# A nanobody against GldH, one candidate at a time

We began with a 115-residue nanobody whose three binding loops, the CDRs, lay across strands and neighbouring loops of the gliding motility lipoprotein GldH from Alistipes. Every structure and effect you will meet was computed by prediction, not measured.

The target: MSPHGAAVTDVNASGWGTPAAIVFTNTDTTTLRDMDLFLRYDDRMDEDTLTVRIAVVTPDSLRHEEAFRLALPAAHTPAALSREADLPYRRRIRFARTGDYCITVTPGRPVKGVEAVGINIVKSE

The starting nanobody: QLQLVESGGGLVQAGGSMRLSCAASRNTDDDFMGWHRQAPGKQRELVAKISYGFTKYADSVKGRFTISRDNTKNTVYLQMNSLKVEDTAVYYCAAEEVFGGDDYWGQGTQVTVSS

Predicted starting complex, target first:
Amino acid sequence: MSPHGAAVTDVNASGWGTPAAIVFTNTDTTTLRDMDLFLRYDDRMDEDTLTVRIAVVTPDSLRHEEAFRLALPAAHTPAALSREADLPYRRRIRFARTGDYCITVTPGRPVKGVEAVGINIVKSE
Amino acid sequence: QLQLVESGGGLVQAGGSMRLSCAASRNTDDDFMGWHRQAPGKQRELVAKISYGFTKYADSVKGRFTISRDNTKNTVYLQMNSLKVEDTAVYYCAAEEVFGGDDYWGQGTQVTVSS
Repeated sequence: MSPHGAAVTDVNASGWGTPAAIVFTNTDTTTLRDMDLFLRYDDRMDEDTLTVRIAVVTPDSLRHEEAFRLALPAAHTPAALSREADLPYRRRIRFARTGDYCITVTPGRPVKGVEAVGINIVKSE
Repeated sequence: QLQLVESGGGLVQAGGSMRLSCAASRNTDDDFMGWHRQAPGKQRELVAKISYGFTKYADSVKGRFTISRDNTKNTVYLQMNSLKVEDTAVYYCAAEEVFGGDDYWGQGTQVTVSS
């Protein structure tokens, strides 16, 4: 299922260490949303957690940064060569500003096996 | 579920300095913190905002006011220097969730600048 507002950026699976930038253009300041961090990774990702720095720049240039620890599904032997995961980041939140939110995801150390990073934004149930 | 309590207001002569404090009842790392003020008969206006590595000021206070935070005390400060009579207002601490559903406001502290 492709959530509305999702964006995905490819990263270097041989060694991802640079910020992955995702722009979300918001036009709805009232609807509650859920945000998941999307990762596509293969078996070179050999740890069960990954710490990333998530930075958010609002349309009015306010900045938020945090370290965020991702609990990855067990990394051994998926049926496919690559695995996709939607990892909870925020639930039932509101984007209070209209315009472009720039969200960057940066690993705390270089990692192998991550092919793509994204943010899935969907309407909350 | 966030309480904000301002302190440090009072009477000060023009040209003087004053430091306001805002104590938060929880960690505010996920909030944009700020100060607003409301003079009698005026609308509430932004004075200063602080976010990660970034501060924003109203033009009328740039160079005179400094917002800062102490994360170990869950406290935000407003240092006000070179105070003018037009700075007289009730000053409110405010928090806005980064991914905002709610805004939180303190009860305010009066600042009176006499000439």

Residues are numbered sequentially along each chain. CDR2 hydrogen-bonded to the backbone of target Arg63. From CDR1, Phe32 covered target Thr58, Leu62, His64 and Arg97, while Asp30 formed a salt bridge with target Arg90. From CDR3, Phe99 settled into a largely hydrophobic patch around target Val56 and Ile93. This design was our first reference, the best so far.

## S51G+Y52F+E97D

Binder Ser51 and Tyr52 both hydrogen-bonded to target Arg63, while Glu97 had no steady partner. Together, these substitutions sharply lowered predicted affinity. No reliable pose emerged, so contacts could not explain the loss.

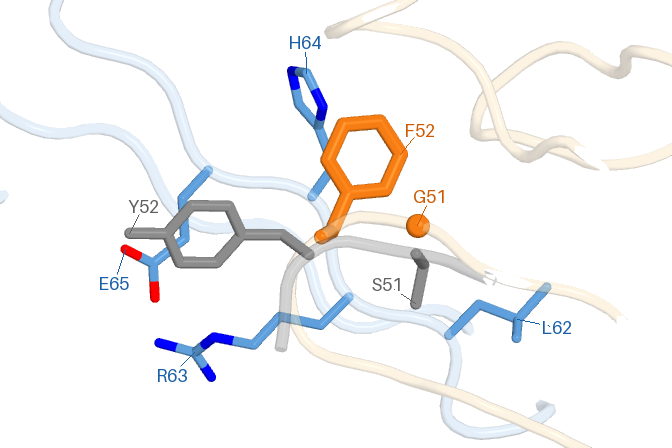
Y52F and S51G are laid onto the earlier pose beside target Leu62 to Glu65, with old side chains gray, new ones orange and target residues blue. Each close-up shows one of several predicted models, with close polar atoms joined by dashes; the text follows the consensus of the predictions, so the two can differ.

## Y52S

Binder Tyr52 also lay along target Arg63, His64 and Glu65. For predicted binding, serine was beneficial, and this candidate became the reference. Ser52 touched target Glu65 and hydrogen-bonded to its backbone, suggesting that a small polar group suited this strand better than a bulky ring.

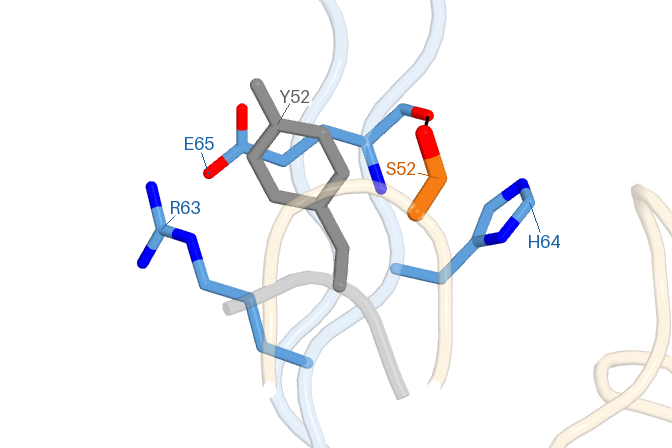
Y52S is shown with target Arg63, His64 and Glu65.

## D29N+F54D+G101A

Binder Phe54 rested on target Leu62 and Arg63, Asp29 grazed target His64, and Gly101 grazed target Arg94 and Ala96. Binding was expected to increase, and all three substitutions were carried forward. The new residues made only light contact, but binder Lys56 gained a hydrogen bond to target Ser61, and Phe32 gained contact with target Arg97. The benefit may have been indirect, and no single substitution could claim it.

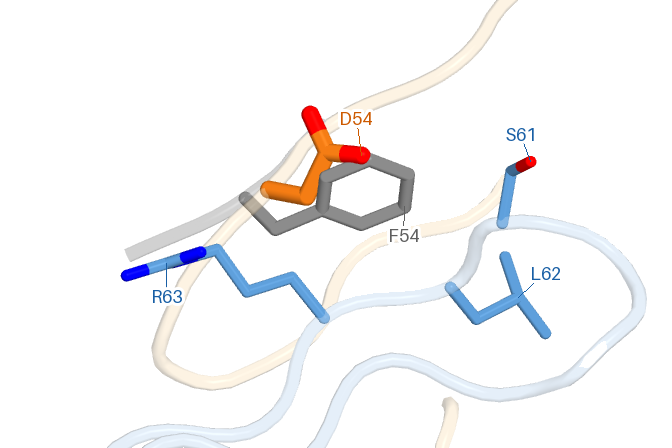
F54D is shown with target Ser61, Leu62 and Arg63.

## S51G+E97D

Binder Ser51 bonded to the backbone of target Arg63, and Glu97 just brushed target Arg97. Versus the reference, this candidate was predicted to be much the weaker binder. Glycine, lacking a hydroxyl, lost the bond, and Asp97 replaced binder Asp30 as the partner of target Arg90. Either change might have hurt.

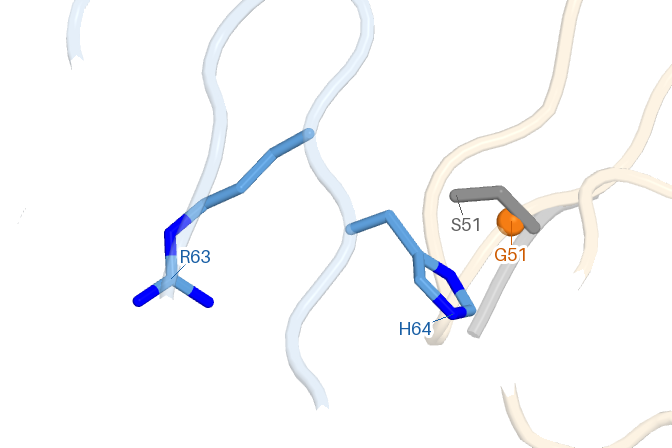
S51G is shown with target Arg63 and His64.

## D30Y+F99E+D102W

Binder Asp30 paired with target Arg90, Phe99 occupied the hydrophobic patch, and Asp102 had no lasting contact. The computed effect on binding was unfavorable. In a different pose, Trp102 took over the patch, Glu99 only grazed target Leu62, and Tyr30 found no partner. The patch seemed to attract an aromatic ring even when the binder had to move to supply one.

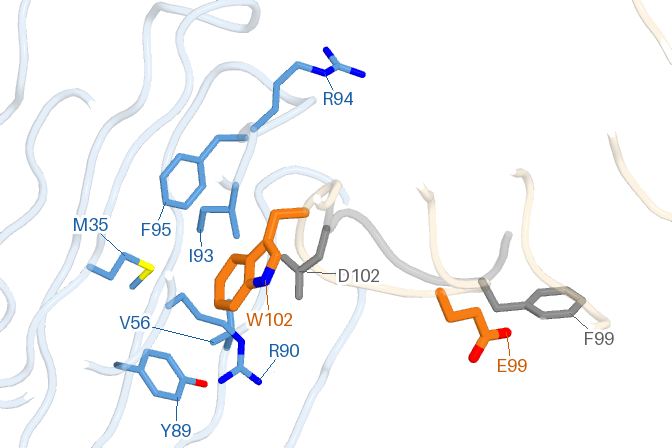
F99E and D102W are shown with target Met35, Val56, Tyr89, Arg90 and Ile93 to Phe95, the old binder laid onto the new pose.

## E97D

Now consider binder Glu97 alone, which scarcely reached target Arg97. Shortening it made for a far looser binder in the prediction. Asp97 lay against target Ile93 and formed a salt bridge with target Arg90, while binder Asp30 lost its own and Phe32 left target Arg97. A conservative substitution had apparently bought one ion pair at the price of a better arrangement.

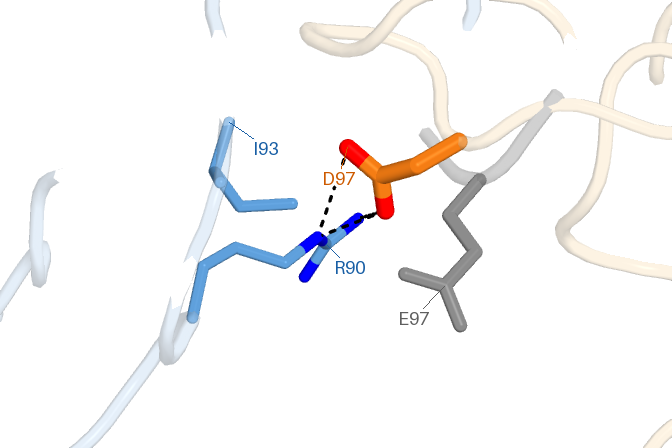
E97D is shown with target Arg90 and Ile93, the old binder laid onto the new pose.

## D31K

Binder Asp31 had no steady contact with the target. Reversing its charge greatly lowered predicted affinity. Lys31 found no partner either, but neighbouring Asp30 lost its salt bridge to target Arg90. Perhaps Asp31 helped position the loop, or its negative charge suited this arginine-rich surface.

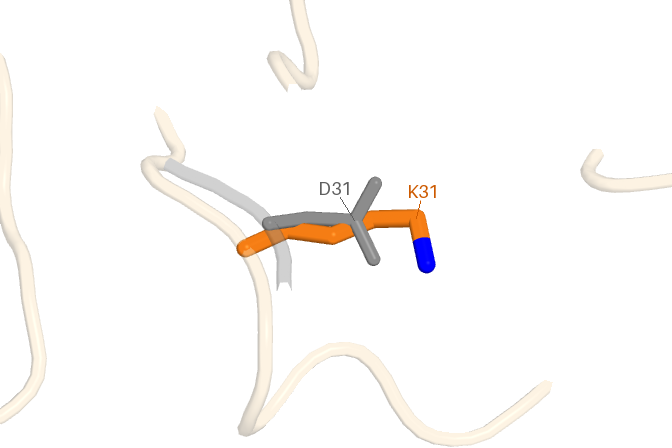
D31K is shown with no target residue close enough to draw.

## K56M

Binder Lys56 lay against target Ser61 and Leu62, hydrogen-bonding to the Ser61 backbone. For modelled binding, methionine was detrimental. It kept only the contact with target Leu62, which suggested that lysine's amino group mattered beyond its hydrocarbon stem.

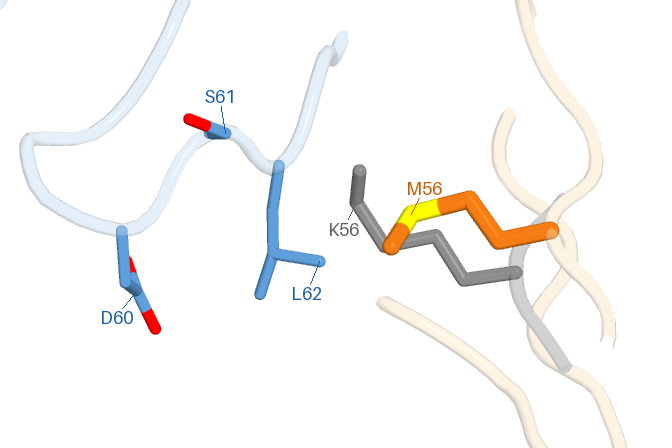
K56M is shown with target Asp60, Ser61 and Leu62.

## N29D+F32V+S52Y

Binder Asn29 grazed target His64, Phe32 covered target Thr58, Leu62, His64 and Arg97, and Ser52 bonded to target Glu65. Binding was expected to fall steeply relative to the reference. The pose shifted: Asp29 hydrogen-bonded to target His64, Tyr52 lay along target Glu65 to Ala67, and Val32 hardly reached target Arg63. Losing the broad ring plausibly contributed, as did restoring tyrosine.

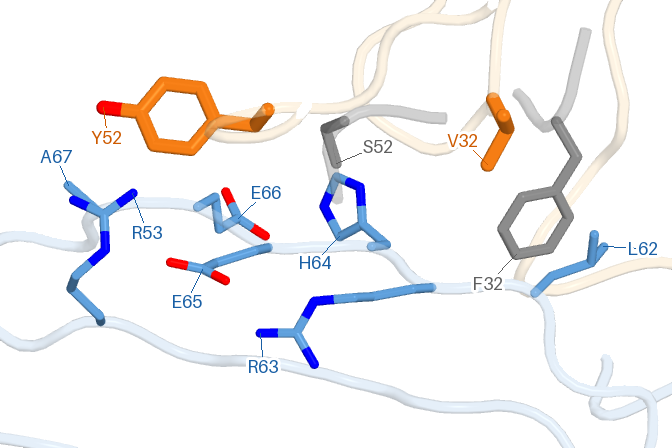
S52Y and F32V are shown with target Arg53 and Leu62 to Ala67.

## S52D+D103E

Binder Ser52 bonded to the backbone of target Glu65, while Asp103 had no regular partner. This candidate was predicted to be the stronger binder and became the reference. Asp52 kept that bond, added a backbone-to-backbone bond with target Arg63, and nestled along target Arg63 to Glu65. Binder Phe32 and Ser51 gained contacts too. Glu103 remained unengaged, so a closer fit at position 52 was the likelier cause, though it was not tested alone.

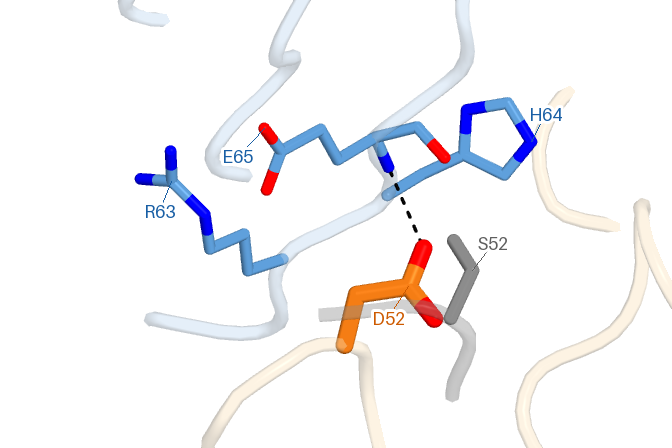
S52D is shown with target Arg63, His64 and Glu65.

## D30Q+F32W+F99K

Binder Asp30 engaged target His64 and Arg90, Phe32 covered the surface around target Leu62, and Phe99 filled the hydrophobic patch. The computed effect on binding was strongly unfavorable, with no dependable pose. Removing a salt bridge, enlarging a ring and putting charge in the patch were all possible causes.

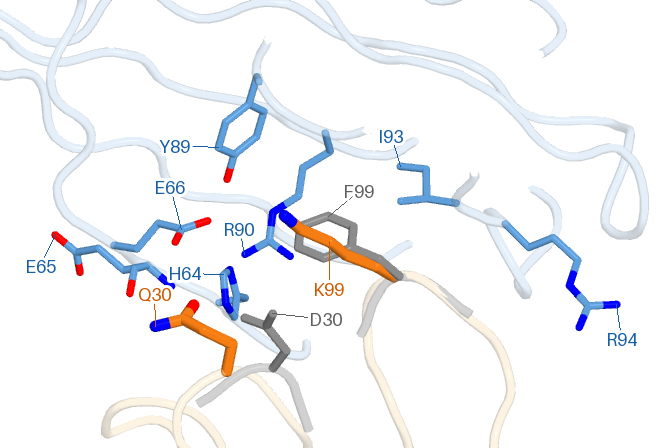
F99K and D30Q are laid onto the earlier pose near target His64 to Glu66, Tyr89, Arg90, Ile93 and Arg94.

## N29D

Binder Asn29 now made a backbone hydrogen bond to target His64. Aspartate left predicted binding neither tighter nor looser, and the reference kept asparagine. The bond persisted, presumably because it did not depend on the side chain.

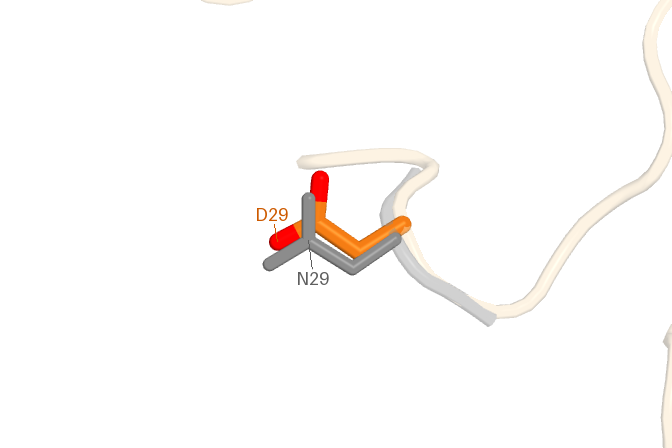
N29D is shown with no target residue close enough to draw.

## D54Y+V98I+F99N

Binder Asp54 brushed target Ser61, Val98 leaned on target His64, and Phe99 touched target Val56, His64, Arg90 and Ile93. These substitutions cut predicted affinity severely, leaving no trustworthy pose. Small, polar asparagine seemed a poor match for the patch, but its effect could not be separated from the others.

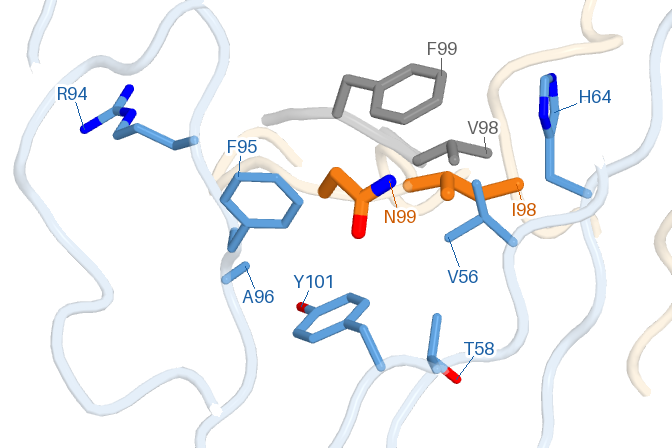
F99N and V98I are laid onto the earlier pose near target residues including Val56, Thr58, His64 and Arg94.

## S51Y+V98N+G100Q

Binder Ser51 bonded to target Arg63, Val98 touched target His64, and Gly100 paired backbones with target Arg94. For modelled binding, the combination was highly detrimental. The binder could not be placed with confidence, so crowding at positions 51 and 100 remained only a guess.

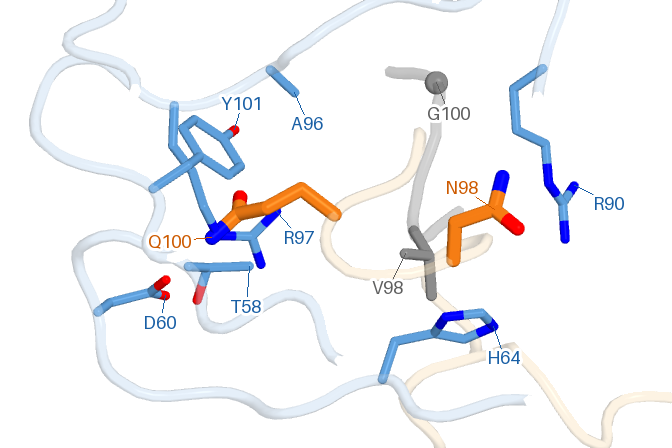
G100Q and V98N are laid onto the earlier pose near target residues including Thr58, His64, Ala96 and Arg97.

## D54Y+G100E+D102K

Of these binder residues, Gly100 bonded to target Arg94, Asp54 skimmed target Ser61, and Asp102 was unengaged. Binding was expected to decrease greatly. Tyr54 reached target Leu62, but Glu100 lost the backbone bond, and binder Phe32 and Ser51 lost contacts. Glycine may have allowed a loop shape that larger residues resisted.

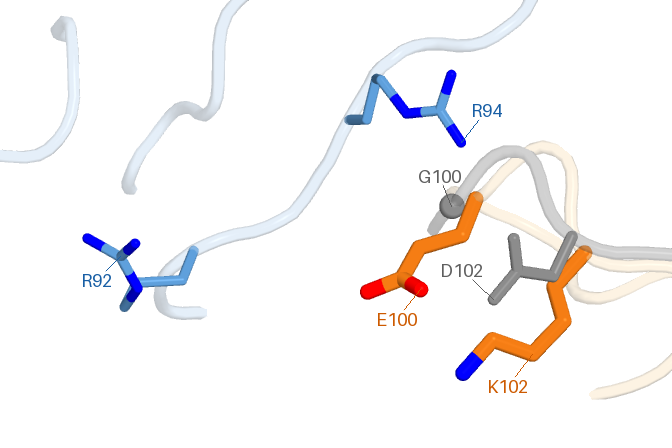
G100E and D102K are shown with target Arg92 and Arg94.

## D52T+V98S+F99I

Binder Asp52 held target Arg63 to Glu65, Val98 met target His64, and Phe99 sat in the patch. Versus the reference, this was predicted to be a far weaker binder. Without a credible pose, we could only suspect the loss of hydrophobic surface from CDR3.

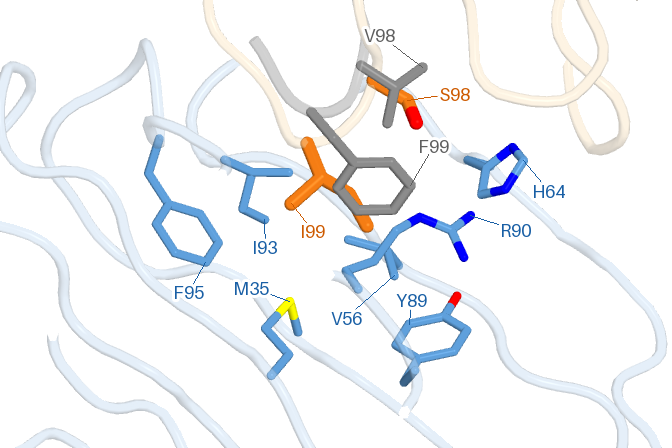
F99I and V98S are shown with target residues including Val56, His64, Arg90 and Ile93.

## V98S

Here the only change was to binder Val98, which rested on target His64. The computed effect on binding was very unfavorable, and no convincing pose was found. One modest nonpolar side chain apparently mattered a great deal, perhaps by also bracing its neighbour Phe99.

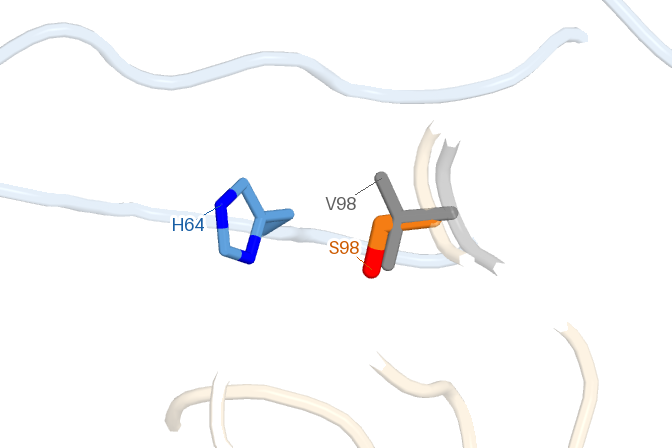
V98S is shown with target His64.

## D52S+D54S+V98I

Binder Asp52 bonded to target Arg63 and Glu65, Asp54 grazed target Ser61, and Val98 touched target His64. The prediction was a much looser binder. Ser52 kept only its bond to target Glu65, Ser54 bonded to target Arg63, and Ile98 stayed on target His64, which binder Asp30 and Phe32 both lost. Undoing Asp52 probably contributed, and isoleucine may have crowded the histidine.

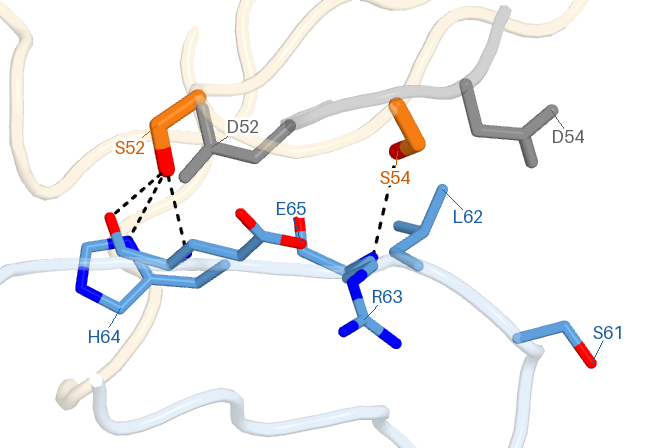
D52S and D54S are shown with target Ser61 to Glu65.

## D29N+Y52D+F54D+G101A+D103E

The best design was the reference established by S52D+D103E. It was predicted to bind far better than the start, with a confidently modelled interface.

Its sequence: QLQLVESGGGLVQAGGSMRLSCAASRNTNDDFMGWHRQAPGKQRELVAKISDGDTKYADSVKGRFTISRDNTKNTVYLQMNSLKVEDTAVYYCAAEEVFGADEYWGQGTQVTVSS

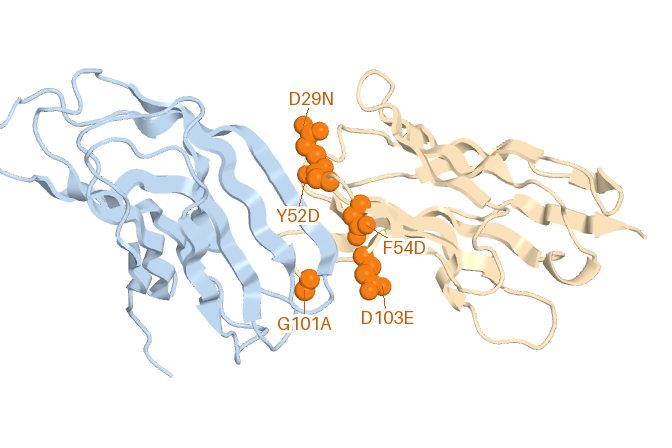
The whole final complex shows the target in pale blue, the binder in pale orange and side chains that differ from the start as orange spheres.

So what did this target want? Along its strand from Ser61 to Glu65, the predictions favored hydrogen bonds to the backbone, supplied by the binder's small polar Ser51 and Asp52 and its long Lys56. They favored nonpolar cover from binder Phe32 and Val98 around target His64, and an aromatic Phe99 by target Val56 and Ile93. The favored designs also kept Gly100 against target Arg94, and acidic Asp30 and Glu96 opposite target Arg90 and Arg97, although Glu96 was never varied. Binder position 29 accepted either asparagine or aspartate.

The clearest things to avoid came from single substitutions in the binder: aspartate at 97, lysine at 31, serine at 98 and, less severely, methionine at 56. The predictions also disfavored every candidate that replaced Asp30, Phe32, Ser51, Phe99 or Gly100, though those were only ever changed alongside other residues.